# Antibody variants against cold shock protein CspA

An arginine, flanked by aspartates and lying near a patch of aromatic side chains, marked the site on cold shock protein CspA from Alphaproteobacteria. The binder was an antibody Fv, numbered sequentially along each chain. Its residues are labelled VH or VL, and residues without a chain label belong to the target. All structures and effects on binding were computed, so they are plausible estimates rather than measurements.

Target: MANGTVKWFNSTKGYGFIAVEGRSNDVFVHISAVERSGLTGLSDGQAVTFEIQSGRDGRDSAVDLQLA

Starting design: VH: QVQLVQSGAEVKKPGASVKVSCKASGYTFTDDYIHWVRQAPGQGLEWMGWINPDNGDTNYAQKVQGRVTMTADTSTSTAYMDLRSLRSDDTAVYYCARWLNSGTGNVWGQGTTVTVSS VL: DIVMTQTPLSLSVTPGQPASISCKSSQSEEEDFKYIFRYWYLQKPGQPPQLLIYELSHRASGVPDRFSGSGSGTDFTLKISRVEAEDVGIYYCMQSTEMGITFGQGTKVEIK

Predicted structure:
């Protein structure tokens, strides 16, 4: 379980990034993970909880998101 | 400044193993994945896999699956690639590289030549 | 397996002239759009590779604006508007998907 703040999310591009306190690199989030979490999108500055998965291309990704 | 410094050249016989080190400095080692990419003489780049130093997760390219182990030692900020059952076609320059999660910035080690010959 | 095919494999360019390198992915069976990130790298003689273009069209830090990337679908292109002597080397396209990372076979660029 991780806590973060949506840095930005662009629904037209289909992805965004979540800032996590204590991490220098933001966590990637794809719109498909947002939709699978039962959400219609994310707003800049929104507090969220989520799980971090290692992406197969070596990119941390957010899954199982909830608004906090 | 961000640096990746690799161990020195290795000469091995077929059937042996090699362990290449990659020491990181200038950033928080657990923030970014380390990728390993090799290049046979006169050939292109071949991705071998990555390790996430934060949790030890790995992903290996199919071609080397079963023969490679990637590890990370967070106390020394050093990543390792151990390739076993060496063949002559494993002769290559082996690179480690820092892969930013944002897709920006990309730092490569200087390369380690591994020569496998009888 | 995914194959990345670069064309041309070798390119000899008069200084100051444009160059264009194409990369085509064999990922024709991709049924749903997963995020697919497209990259270009330059390997100068005797050096490790260096990132030029990430996420299809964004220049990495310090890369001159004479380098540009574009593409759609399985095809993407690197253009150099005016080739300079320091641009010699081997250019690689790269694709990252949920299946992993694949490089193209490389395009050697030299000055004639």
């Amino acid at each position: 379980m991780a806590n973060g703040t949506v840095k930005w999310f662009n629904s037209t591009k289909g992805y965004g990034f979540i800032a996590v306190e204590g991490r220098s690199n933001d966590v990637f989030v794809h719109i498909s993970a947002v939709e699978r979490s039962g959400l219609t999108g994310l707003s800049d500055g929104q507090a969220v909880t989520f799980e971090i998965q290692s992406g197969r291309d070596g990119r941390d990704s957010a899954v199982d998101l909830q608004l906090a | 400044q961000v640096q990746l410094v690799q161990s020195g050249a290795e000469v091995k016989k077929p059937g042996a193993s090699v362990k290449v080190s990659c020491k990181a400095s200038g950033y928080t080692f657990t923030d970014d994945y380390i990728h390993w990419v090799r290049q046979a003489p006169g050939q292109g780049l071949e991705w071998m896999g990555w390790i996430n130093p934060d949790n030890g997760d790995t992903n290996y390219a199919q071609k080397v699956q079963g023969r490679v182990t990637m590890t990370a030692d967070t106390s020394t900020s050093t990543a390792y690639m151990d390739l076993r059952s060496l063949r002559s076609d494993d002769t290559a320059v082996y690179y480690c590289a820092r892969w930013l999660n944002s897709g920006t910035g990309n730092v490569w080690g200087q390369g380690t030549t591994v020569t496998v010959s009888s | 397996d995914i194959v990345m095919t670069q064309t041309p494999l070798s390119l000899s360019v008069t200084p100051g002239q444009p160059a264009s390198i194409s990369c085509k992915s064999s990922q024709s069976e991709e049924e749903d759009f997963k995020y697919i990130f497209r990259y270009w790298y330059l390997q100068k003689p005797g050096q490790p590779p260096q990132l030029l273009i990430y996420e299809l069209s964004h220049r990495a830090s310090g890369v001159p604006d004479r380098f540009s990337g574009s593409g759609s679908g399985t095809d993407f292109t690197l253009k150099i508007s005016r080739v300079e002597a320091e641009d010699v080397g081997i250019y690689y396209c790269m694709q990252s998907t949920e299946m992993g990372i694949t490089f193209g076979q490389g395009t050697k660029v030299e000055i004639k």

Each design was built from and compared with the best one so far, called the reference, which was initially the starting design.

## 1. VH 57, VL 35 and VL 37

With D to N at VH position 57, Y to N at VL position 35 and F to E at VL position 37, predicted affinity fell. In the reference, VH D57 hydrogen-bonded to S54, VL Y35 lay against F28 and H30, and VL F37 against F28 and R59. The design could not be placed reliably, possibly because polar side chains covered F28 poorly.

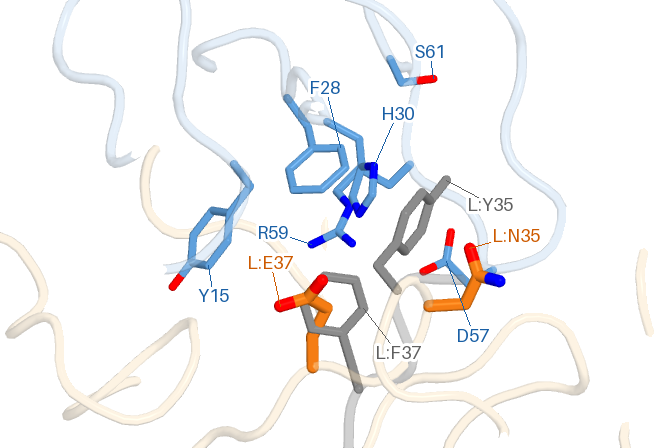
F to E at VL position 37 and Y to N at VL position 35 near F28, H30 and R59, with old side chains gray, new ones orange and target residues blue. The close-ups each come from a single predicted structure, whose polar contacts are dashed; the text goes by what most predictions agree on, which may be fewer bonds.

## 2. VH 50 and VL 37

The design with W to Q at VH position 50 and F to Q at VL position 37 gave a predicted affinity loss. VH W50, in CDR-H2, had rested against S54 and R56 through G58 and hydrogen-bonded to the R56 backbone. No dependable complex emerged; glutamine presumably could not replace the broad aromatic surfaces.

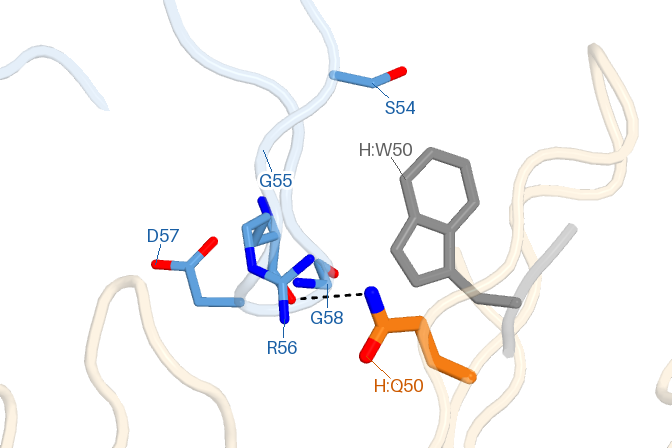
W to Q at VH position 50, beside S54 through G58.

## 3. VH 50, VH 59 and VL 98

Against the target, the design with W to K at VH position 50, N to E at VH position 59 and E to R at VL position 98 was predicted to perform far worse than the reference. Each original residue had hydrogen-bonded with R56. The new arrangement was uncertain, but disturbing the hold on that loop was a plausible cause.

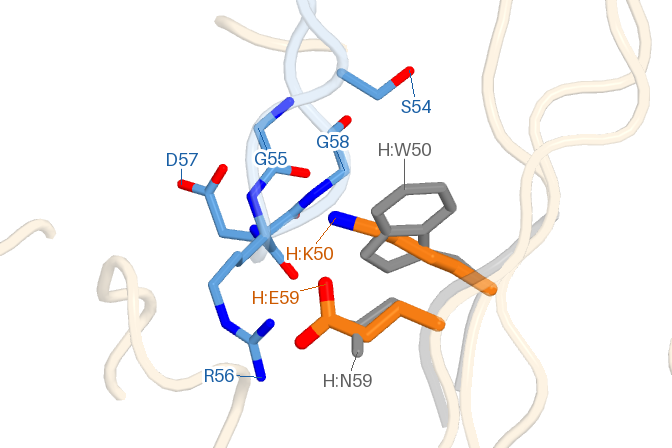
W to K at VH position 50 and N to E at VH position 59, overlaid on the reference pose near S54 through G58.

## 4. VH 59, VL 37 and VL 96

For N to T at VH position 59, F to I at VL position 37 and S to N at VL position 96, the prediction was little difference. VH T59 lost the bond to R56, and VL Y35 left F28. However, VL I37 met Y15 and F28, and VL N96 bonded to the D57 backbone. A nonaromatic hydrophobic residue thus appeared acceptable at VL position 37.

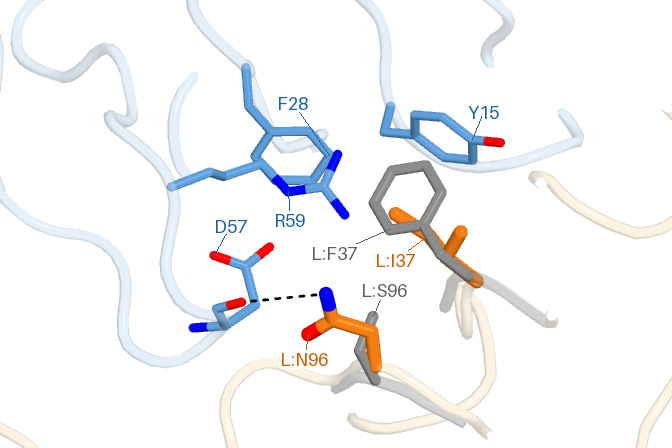
F to I at VL position 37 and S to N at VL position 96 near Y15, F28 and D57, with the reference overlaid on the new pose.

## 5. VH 31, VH 102 and VL 96

When the binder carried D to N at VH position 31, S to G at VH position 102 and S to D at VL position 96, predicted affinity held roughly steady. VH N31 reached R23, VH G102 only grazed the target, and VL D96 traded a bond to D57 for a salt bridge with R59. These gains may have been offset as VH Y33 lost its bonds to S54 and D60, and VH W50 its bond to R56.

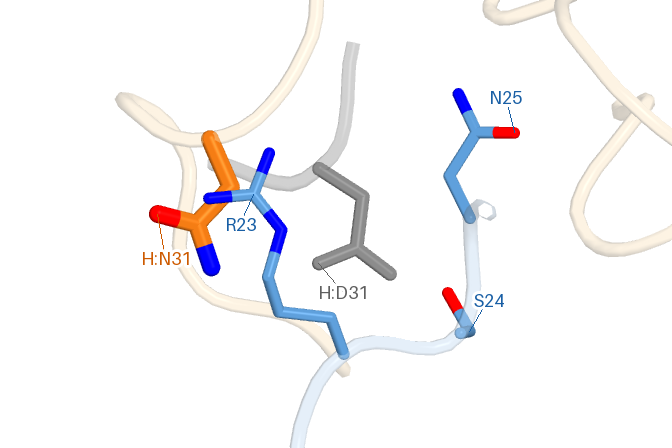
D to N at VH position 31, beside R23, S24 and N25.

## 6. VH 101 and VL 98

Combining N to D at VH position 101 with E to D at VL position 98 gave a large predicted affinity gain. In CDR-H3, VH N101 had hydrogen-bonded with D26 and R59; VH D101 formed a salt bridge with R59 and bonded to N25 through its own backbone. VL position 98 lost its backbone bond to R56, while VH R98, VH W99 and VL K34 gained contacts with S24, N25 and H30, respectively. Charge pairing may have helped, but neither mutation was tested alone. Both were carried into the new reference.

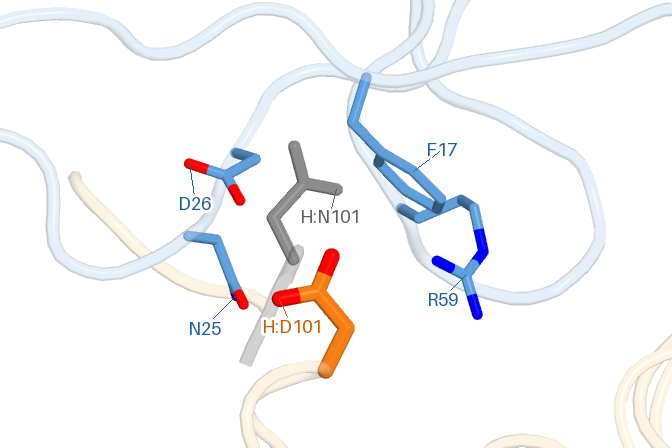
N to D at VH position 101 near N25, D26 and R59, with the earlier binder overlaid on the new pose.

## 7. VH 101, VL 98 and VL 101

The design with D to S at VH position 101, D to I at VL position 98 and I to N at VL position 101 was predicted to perform far worse than the reference. Serine gave up the R59 salt bridge and the N25 bond, and VL N101 barely reached D57, where isoleucine had fitted closely. A backbone bond from VL I98 to R56 apparently did not compensate.

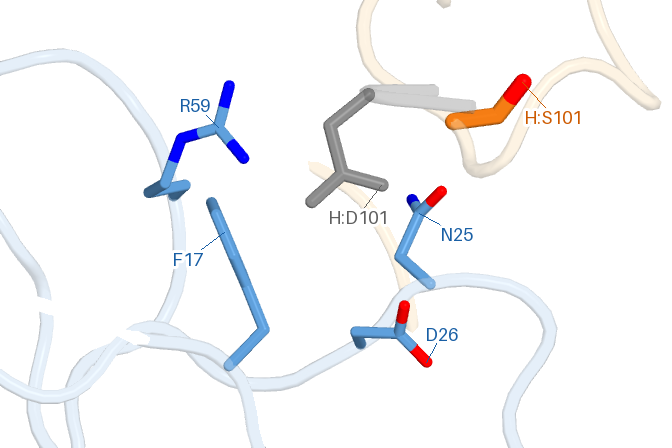
D to S at VH position 101, near N25, D26 and R59.

## 8. VH 33 and VL 98

For Y to Q at VH position 33 and D to Q at VL position 98, the computed verdict was worse. VH Y33, in CDR-H1, had hydrogen-bonded to S54 and D60 and lain across G58 and R59. Glutamine engaged only G58, and neighbouring VH contacts with S54 disappeared. This probably outweighed the backbone bond between VL Q98 and R56.

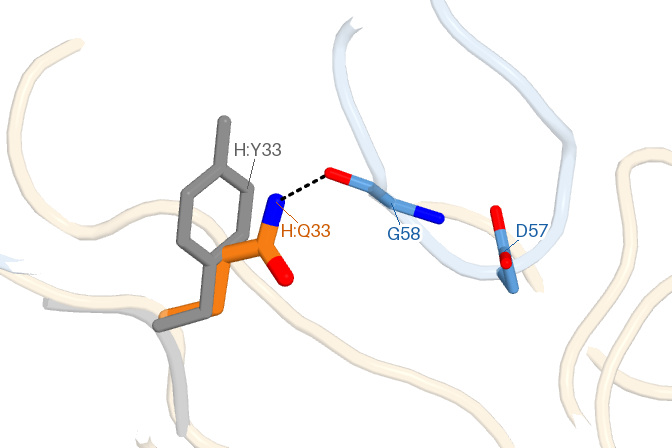
Y to Q at VH position 33 near D57 and G58, with the reference overlaid on the new pose.

## 9. VH 55 and VL 39

With N to P at VH position 55 and Y to F at VL position 39, predicted affinity fell sharply. VH N55 had hydrogen-bonded to S54, and VL Y39 to R59. Neither new side chain could form such bonds, and proline may also have distorted CDR-H2, although no reliable pose was available to confirm this.

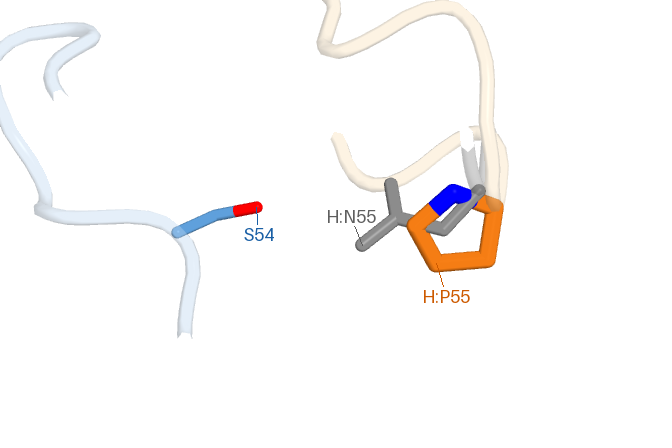
N to P at VH position 55, overlaid on the reference pose beside S54.

## 10. VL 34 and VL 37

Pairing K to Y at VL position 34 with F to K at VL position 37 produced a large predicted affinity loss. VL Y34 lost the lysine's hold on H30. VL K37 formed a salt bridge with D57 but abandoned Y15, F17 and F28 and brought positive charge close to R59, probably a poor exchange.

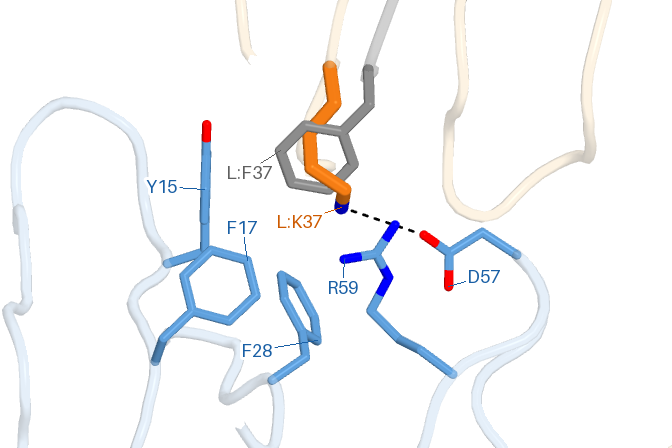
F to K at VL position 37, among Y15, F17, F28, D57 and R59.

## 11. VH 33 and VL 98

The design with Y to T at VH position 33 and D to E at VL position 98 was expected to perform worse than the reference. The short threonine only brushed G58, losing the tyrosine's bonds to S54 and D60. As in design 8, other S54 contacts vanished, and a backbone bond from VL position 98 to R56 seemed insufficient compensation.

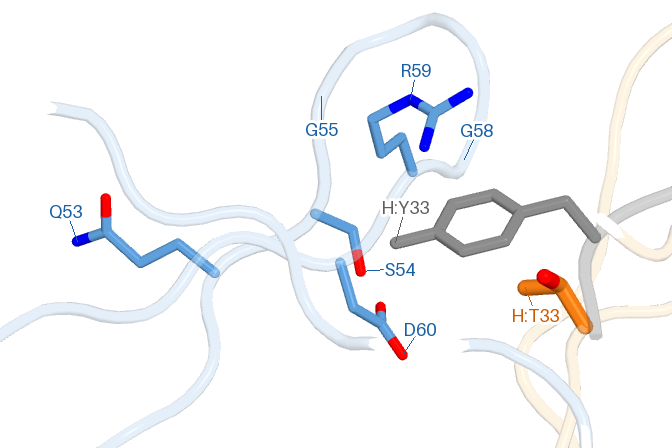
Y to T at VH position 33, near S54, G58 and D60.

## 12. VH 101 and VL 35

For D to S at VH position 101 and Y to R at VL position 35, the prediction was weaker binding. VH S101 bonded to N25 but lacked the R59 salt bridge. VL Y35 had touched Y15 and F28 and bonded to D57, whereas arginine found no stable partner. Either loss could have been responsible.

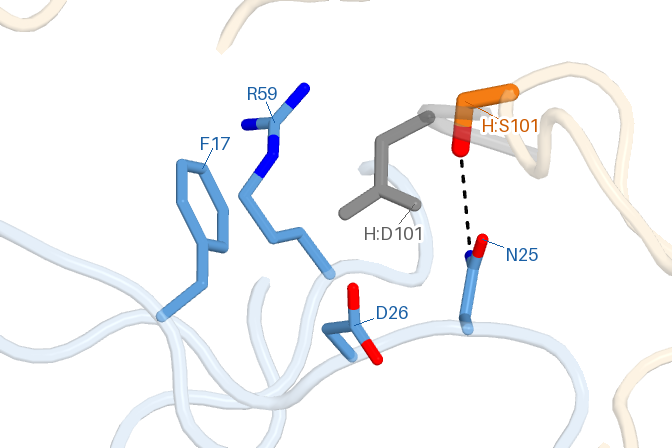
D to S at VH position 101, beside F17, N25 and R59.

## 13. VH 33 and VL 96

When the binder carried Y to R at VH position 33 and S to Y at VL position 96, predicted affinity dropped steeply. VH R33 bonded to the D57 backbone instead of S54 and D60, and placed its charge near R59. VL Y96 lost the serine's bond to D57. The binder shifted and VH W50 parted from S54 and R56, consistent with repulsion, crowding or both.

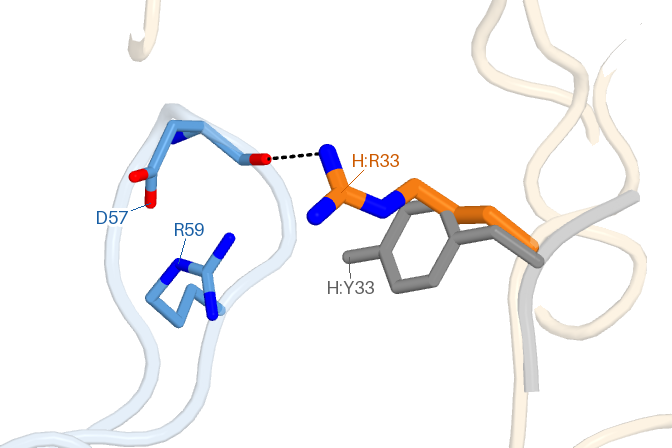
Y to R at VH position 33 near D57 and R59, with the reference overlaid on the new pose.

## 14. VH 101, VL 29 and VL 58

Combining D to N at VH position 101, E to L at VL position 29 and H to K at VL position 58 gave a large predicted affinity gain. The restored VH N101 replaced the salt bridge with hydrogen bonding to R59, N25 and the D26 backbone, and rested against F17. VL E55 gained a bond to Y15, and VL S96 one to R59. VL L29 made no steady contact and VL K58 sat near the like-charged K13, so their own contacts did not explain the gain. The salt bridge from design 6 thus appeared dispensable. All three mutations entered the new reference.

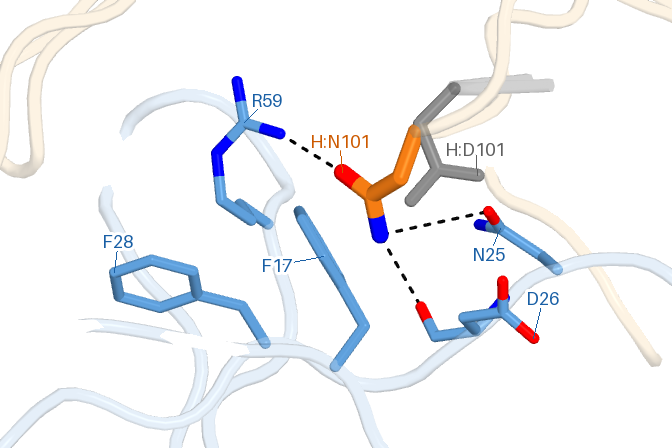
D to N at VH position 101, near F17, N25, D26 and R59.

## 15. VH 32 and VH 33

The design with D to L at VH position 32 and Y to D at VH position 33 was predicted to perform far worse than the reference. VH D32 had only skimmed S24 and N25, whereas VH Y33 had bonded to S54 and D60. No trustworthy pose resulted; replacing the ring with negative charge beside D60 seemed the likelier cause.

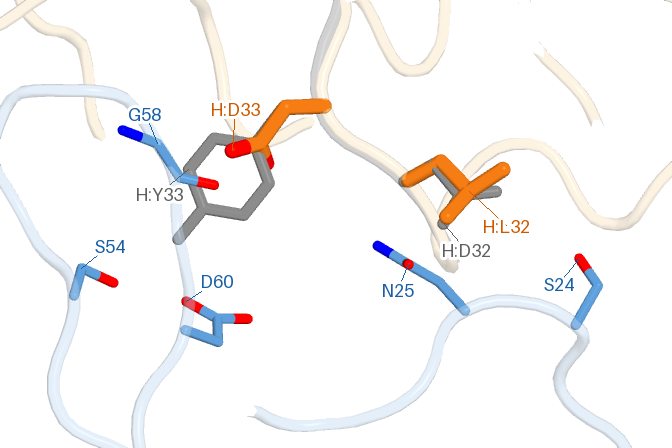
D to L at VH position 32 and Y to D at VH position 33, overlaid on the reference pose near N25, S54 and D60.

## Overall result

Design 14 ranked best, far above the start, with a confidently predicted interface. Because VH position 101 had reverted, it differed from the start only by E to L at VL position 29, H to K at VL position 58 and E to D at VL position 98.

Final design: VH: QVQLVQSGAEVKKPGASVKVSCKASGYTFTDDYIHWVRQAPGQGLEWMGWINPDNGDTNYAQKVQGRVTMTADTSTSTAYMDLRSLRSDDTAVYYCARWLNSGTGNVWGQGTTVTVSS VL: DIVMTQTPLSLSVTPGQPASISCKSSQSLEEDFKYIFRYWYLQKPGQPPQLLIYELSKRASGVPDRFSGSGSGTDFTLKISRVEAEDVGIYYCMQSTDMGITFGQGTKVEIK

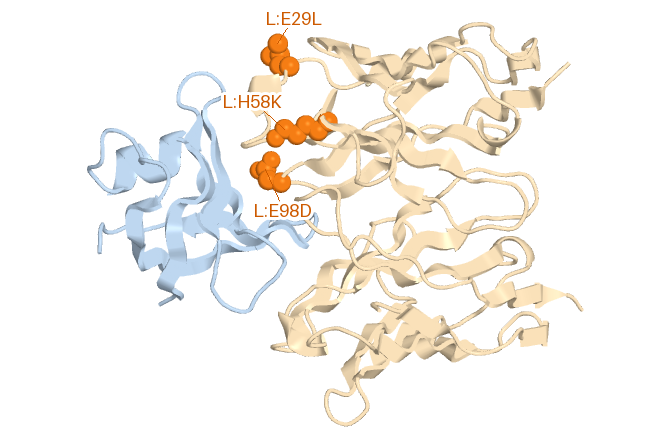
The final complex, with the target pale blue, the binder pale orange and side chains differing from the start as orange spheres.

Mutations always came in groups, so preferences at single positions remained inferences. Along S54 to D60, the predictions favored tyrosine at VH position 33 and tryptophan at VH position 50, rings that both cover surface and form hydrogen bonds. Over Y15 and F28, they favored tyrosine at VL position 35 and a hydrophobic residue at VL position 37. Around R59, they favored asparagine or aspartate at VH position 101, tyrosine at VL position 39 and a small polar residue at VL position 96. Both improved designs carried aspartate at VL position 98, for reasons its contacts left unclear. The predictions disfavored swapping the interface rings for polar or charged side chains, serine at VH position 101, proline at VH position 55, and positive charge beside R59.